Q: What is the target, and where does the binder sit?

A: It is a four helix bundle protein. The site is a long, largely hydrophobic helical surface, which an 89-residue minibinder covers mainly with its second and third helices.

Q: The target sequence is: MVNKQSDWEDVYDRRVSNMVRECMVILEGLVPDDKQRSPLRQLMRRTIYNATDGLKSDLVNMGLQRKQEDFKFPT

The starting binder is: MLEDLEELVKLLEEEIEEEEKKSGGKSSEKVEILKALLEIVKAMLKVLILIAKITGGDPDEFKRIVRILRQFTDFVIEIFEKKAKKRRR

What kind of evidence do we have?

A: Every structure and binding outcome here comes from computation, not from experiment. Each design is compared with the baseline, the best design so far.

Q: What does F72L+A84V do to the starting binder?

A: It is predicted to diminish binding greatly. In helix 3, the binder's Phe72 lies against the target's Tyr12, Val16, Met19, Thr52 and Leu55, while its Ala84 only grazes target Met62. The variant has no reliable modelled placement. Losing such a well-surrounded ring is the likelier cause, though the substitutions are not separated.

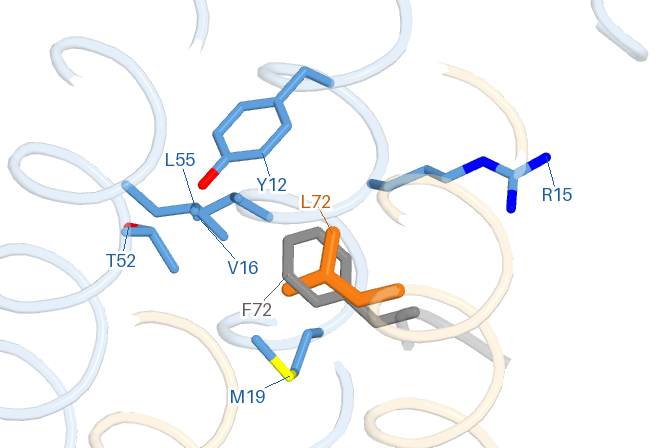
F72L, with the old side chain gray, the new one orange, and target residues including Tyr12, Val16 and Met19 blue. Dashes in these pictures mark polar contacts in a single prediction; the text counts only contacts that most of the models share.

Q: What about I54L, in helix 2?

A: The predicted effect is neutral, so the baseline stays. Isoleucine touches the target's Leu40, whereas leucine, which branches farther from the backbone, meets its Gln36 instead. The exchange looks roughly even.

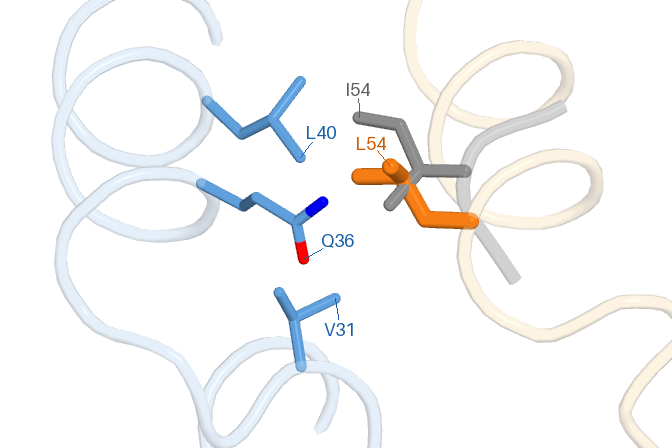
I54L beside target Val31, Gln36 and Leu40.

Q: How does I40V+I79M fare?

A: Predicted binding is about the same, and neither substitution is kept. The binder's Val40 retains isoleucine's contacts with target Ala51 and Thr52 and adds Leu55. Its Met79 stays against target Trp8 but gives up Leu59. Small hydrophobic gains and losses may cancel.

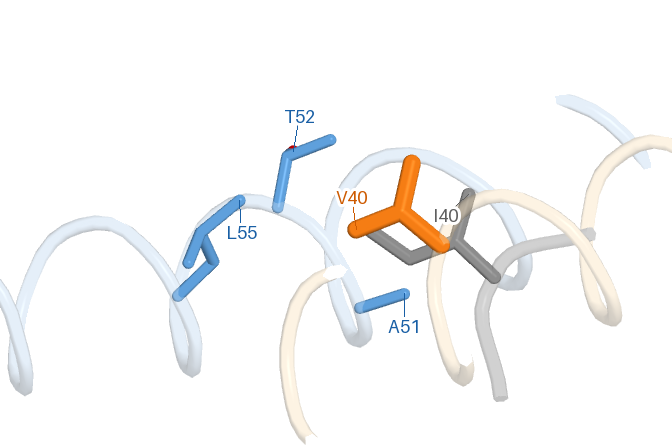
I40V with target Ala51, Thr52 and Leu55.

Q: And I54M?

A: It leaves predicted binding essentially unchanged and is set aside. The flexible methionine keeps the target's Leu40 and also reaches its Gln36, so touching more of the target need not bring a benefit.

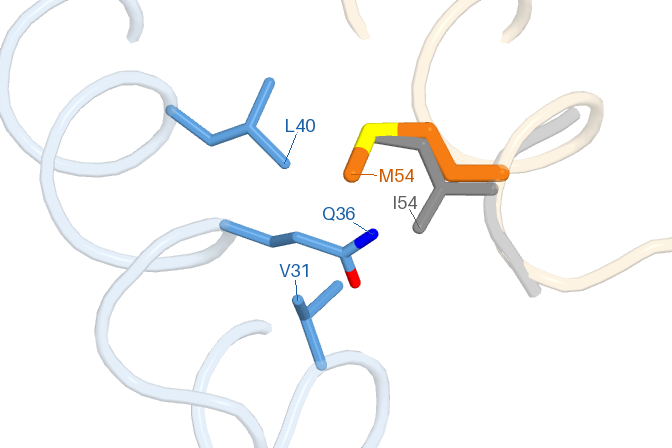
I54M near target Val31, Gln36 and Leu40.

Q: What happens with L37I+I40V+V76L?

A: The predicted effect is strongly negative. In the baseline, binder Leu37 and Val76 converge on target Leu55 from different helices, while binder Ile40 covers target Ala51 and Thr52. The variant cannot be placed with confidence. Since I40V is tolerated in another combination, reshaping the pair around Leu55 is a reasonable suspect.

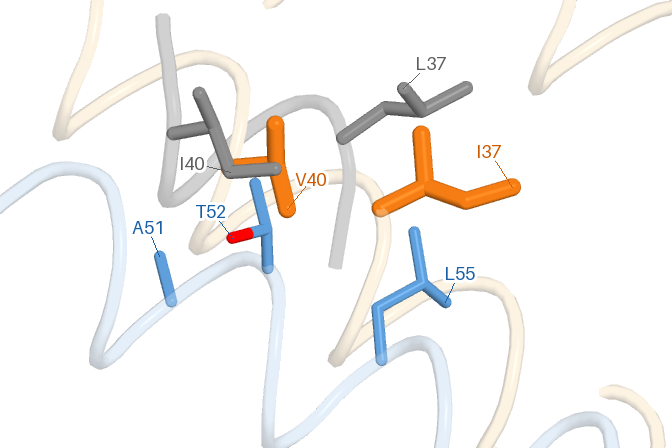
I40V and L37I facing target Ala51, Thr52 and Leu55.

Q: What comes of L50M?

A: No appreciable change in binding is predicted, and leucine stays. This helix 2 position rests against target Leu40, and methionine extends the contact to target Leu43. The extra reach apparently counts for little.

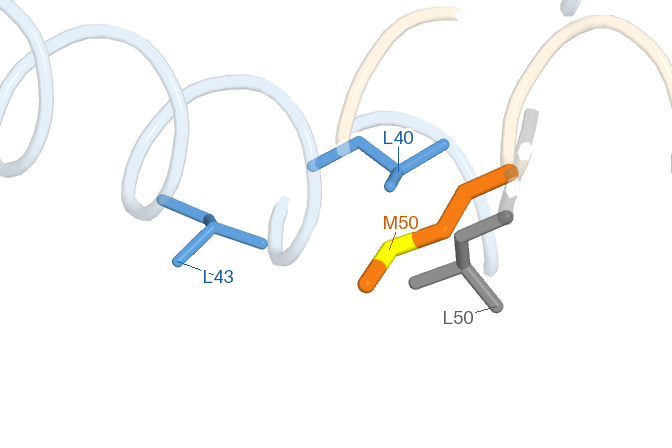
L50M alongside target Leu40 and Leu43.

Q: How about R87W, near the end of helix 3?

A: Its predicted effect is neutral, and it is not adopted. Arginine only brushes target Met62, while tryptophan lies against both Met62 and Gly63. However, binder Lys83 loses its contact with Met62 and its hydrogen bond to the backbone of target Leu59, which may offset what the ring adds.

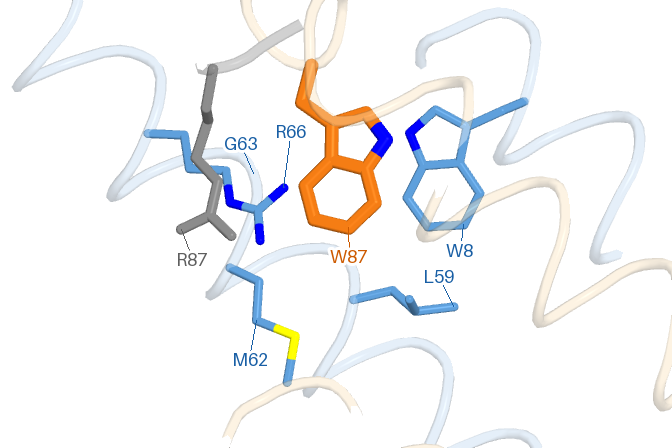
R87W, with the old binder overlaid on the new pose, near target Leu59, Met62 and Gly63.

Q: What does I40L do?

A: It is predicted to boost binding, and this design becomes the baseline. In the middle of helix 2, Leu40 keeps target Ala51 and trades Thr52 for Ile48, while the binder's Met44 picks up target Thr47. Leucine and isoleucine are the same size, so shape is the likely explanation: moving the branch outward lets the side chain meet a fully hydrophobic partner in place of a partly polar one.

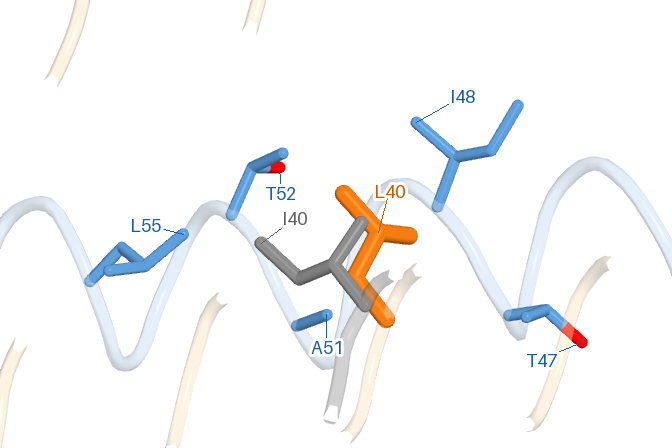
I40L among target Thr47, Ile48, Ala51 and Thr52.

Q: With Leu40 in place, what about I68V?

A: Predicted binding holds level, so Ile68 remains. The shorter valine keeps target Met19 but loses Glu22, which forms a salt bridge with binder Arg64. That pairing may compensate for the reduced packing.

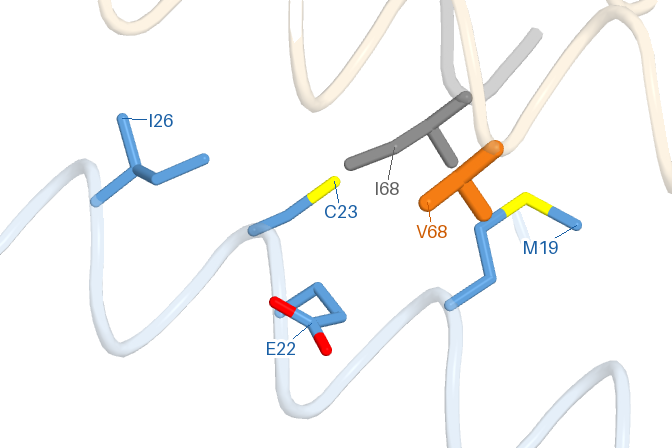
I68V opposite target Met19 and Glu22.

Q: What is the outcome of A43G+I54L+K86E?

A: The predicted effect is positive, and all three enter the baseline. Binder Ile54 only skims target Gln36 and Leu40 in the preceding baseline, whereas Leu54 settles against target Val31 and Gln36. Binder position 43 hardly reaches target Thr47 as either alanine or glycine, and position 86 has no stable target contact with either charge. Leu54 is the most visible change, but I54L alone is neutral in the starting binder, so no single substitution can take the credit.

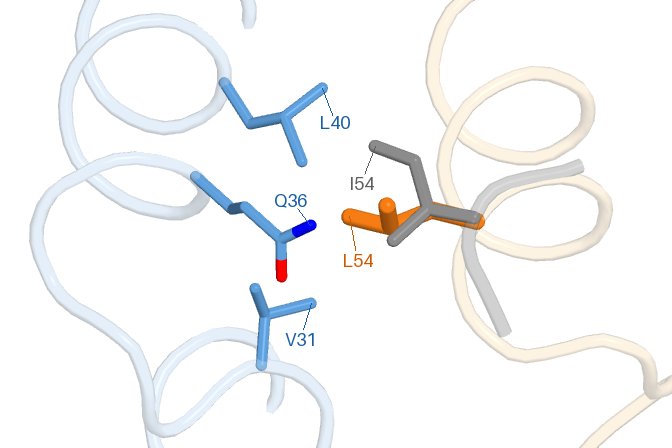
I54L with target Val31, Gln36 and Leu40.

Q: Where does E32I+F75D lead?

A: To about the same predicted binding, and neither is retained. Binder Ile32 rests against target Asp58, replacing a glutamate that hardly touches it and shares its charge. Binder Asp75 gives up the phenyl ring's packing with target Val11, Tyr12 and Arg15 for a salt bridge to Arg15. Better charge matching may balance the lost hydrophobic cover.

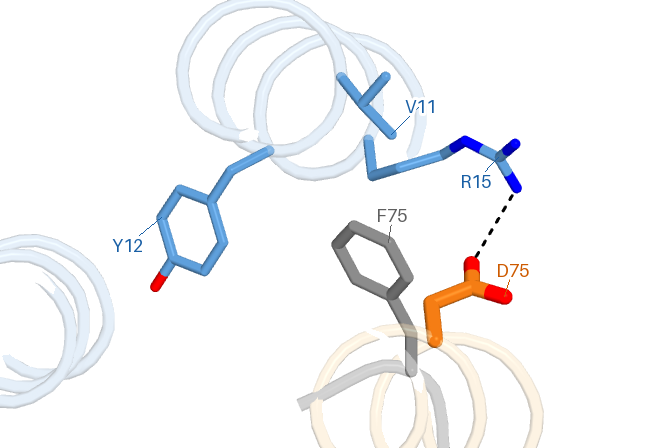
F75D next to target Val11, Tyr12 and Arg15.

Q: And M1S+R88N?

A: This pair is predicted to boost binding, and both are carried forward. The positions lie at opposite ends of the binder, and neither has a lasting contact with the target before or after. The contacts do not explain the gain.

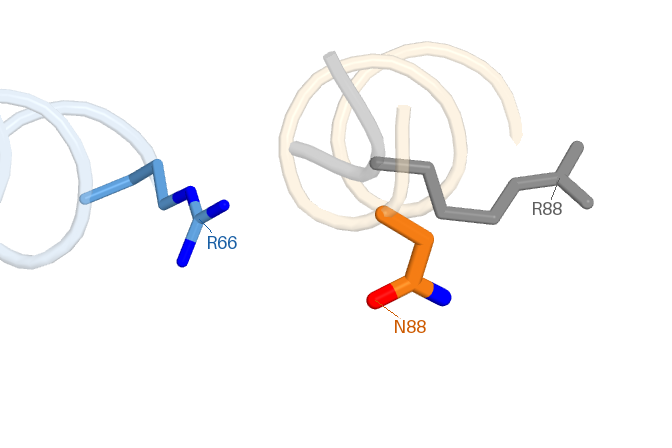
R88N shown with target Arg66.

Q: How does E32Q+I65E+F80Y compare?

A: It is predicted to diminish binding and is dropped. Binder Gln32 removes a like-charge pairing with target Asp58, and binder Tyr80 touches target Met62 just as phenylalanine does. Binder Ile65 covers target Cys23 and Ile26, but glutamate keeps only Ile26. Putting a charge on that nonpolar patch is a plausible cost, though it is not isolated.

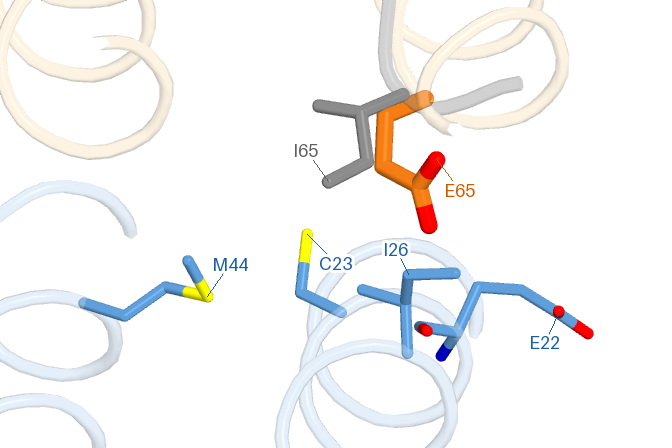
I65E near target Cys23 and Ile26.

Q: What about L54F+I65T+F75W?

A: The predicted effect is negative, so the baseline stands. The larger side chains keep their predecessors' partners: target Val31 and Gln36 for Phe54, and target Val11, Tyr12 and Arg15 for Trp75. The binder's smaller, more polar Thr65 scarcely reaches target Cys23 and Ile26. This again suggests that the patch needs hydrophobic cover, although the added bulk could also contribute.

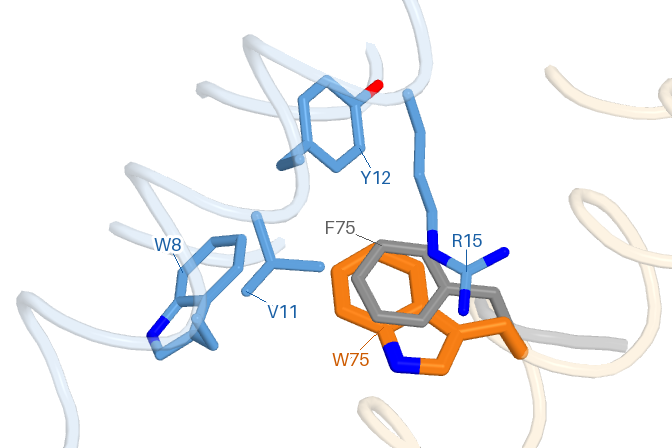
F75W beside target Trp8, Val11, Tyr12 and Arg15.

Q: What follows from L40I+E61F+K83Q?

A: Binding is predicted to diminish sharply, and the design is discarded. Each changed residue loses a target partner. Ile40 keeps Ala51 but loses Ile48, and Phe61 keeps Leu30 but loses Ile26. Gln83 preserves the Met62 contact and the hydrogen bond to the Leu59 backbone, but leaves Trp8. Undoing I40L probably accounts for part of the drop, with the other shares unknown.

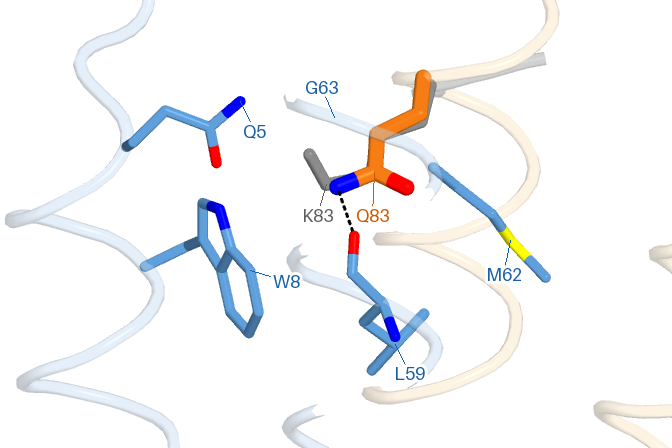
K83Q with target Trp8, Leu59 and Met62.

Q: How does E29Y+V76R turn out?

A: Its predicted effect is strongly negative, and neither is kept. Binder Tyr29 lies against target Met62, which glutamate only grazes. But binder Val76 touches target Leu55, and arginine there finds no consistent target partner. A long, charged side chain probably suits this hydrophobic cluster poorly. The binder's distant Leu54 also loses target Val31 and Gln36, suggesting a wider shift.

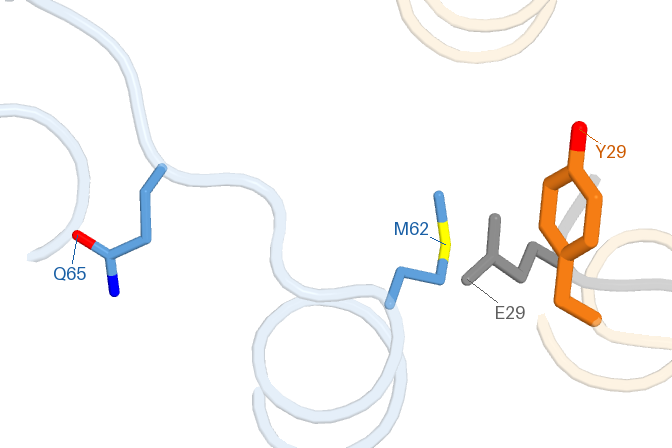
E29Y near target Met62 and Gln65.

Q: What does I65F+I68M+F72V do?

A: It is predicted to diminish binding, leaving the baseline in place. Binder Phe65 keeps target Cys23 and Ile26 and adds the target's Met44, while binder Met68 retains target Met19 and Glu22. In this baseline, Phe72 spans target Tyr12, Arg15, Val16, Met19 and Thr52, but valine reaches only Met19. Both designs that shrink Phe72 fare worse, which points to the ring, though both carry other substitutions.

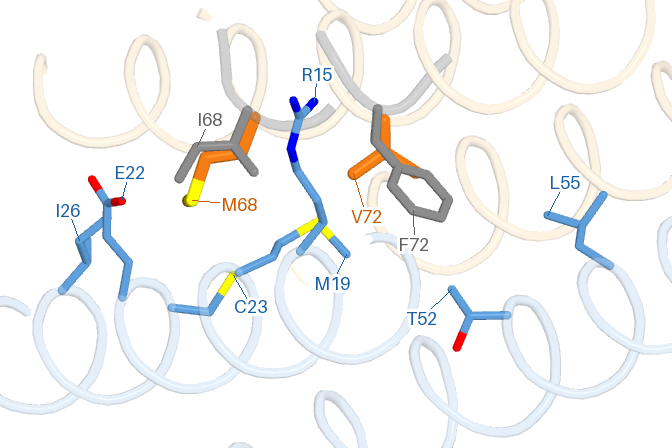
F72V and I68M with target Arg15, Met19, Glu22 and Thr52.

Q: And I51V?

A: The predicted effect is neutral, and Ile51 stays. Valine, one carbon smaller, keeps target Leu40 but no longer reaches target Leu27, so that contact seems dispensable here.

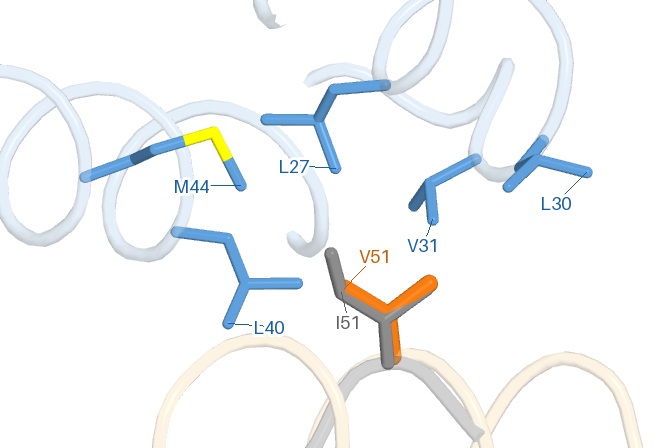
I51V among target Leu27, Leu30 and Leu40.

Q: Which design is best overall?

A: The one carrying M1S+I40L+A43G+I54L+K86E+R88N. It is predicted to bind far better than the starting binder, and its interface is modelled with confidence.

Its sequence is: SLEDLEELVKLLEEEIEEEEKKSGGKSSEKVEILKALLELVKGMLKVLILIAKLTGGDPDEFKRIVRILRQFTDFVIEIFEKKAKERNR

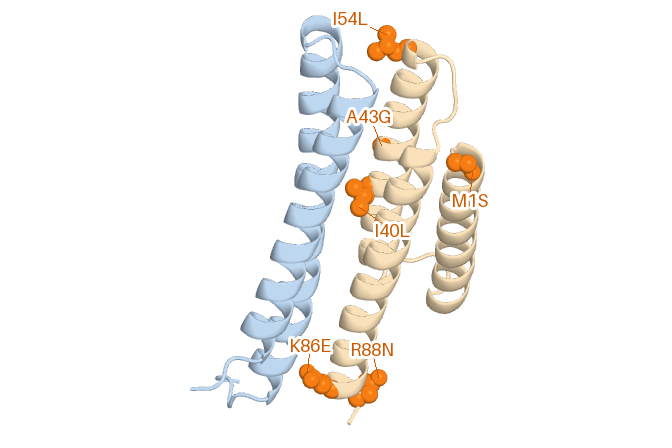
The final complex, with the target pale blue, the binder pale orange, and side chains that differ from the start as orange spheres.

Q: What does this target want from a binder?

A: The predictions favor a continuous hydrophobic face across two helices, with close attention to side-chain shape. The clearest preference is leucine over isoleucine at binder position 40, against target Ile48 and Ala51.

The combined substitutions suggest the rest. The binder appears to need a large aromatic residue at 72, facing target Tyr12, Val16 and Met19, and a hydrophobic one such as isoleucine at 65, over target Cys23 and Ile26. The predictions also favor keeping binder Leu37 and Val76 around target Leu55, and perhaps binder Lys83, which both touches target Trp8 and hydrogen bonds to the target's backbone.

Binder positions 50, 51, 54 and 68 tolerate modest hydrophobic swaps, and position 75 can trade its ring for a salt bridge, at least alongside E32I. The changes to avoid, on these predictions, are shrinking Phe72, placing polar or charged residues at 65, and crowding or charging the cluster around target Leu55.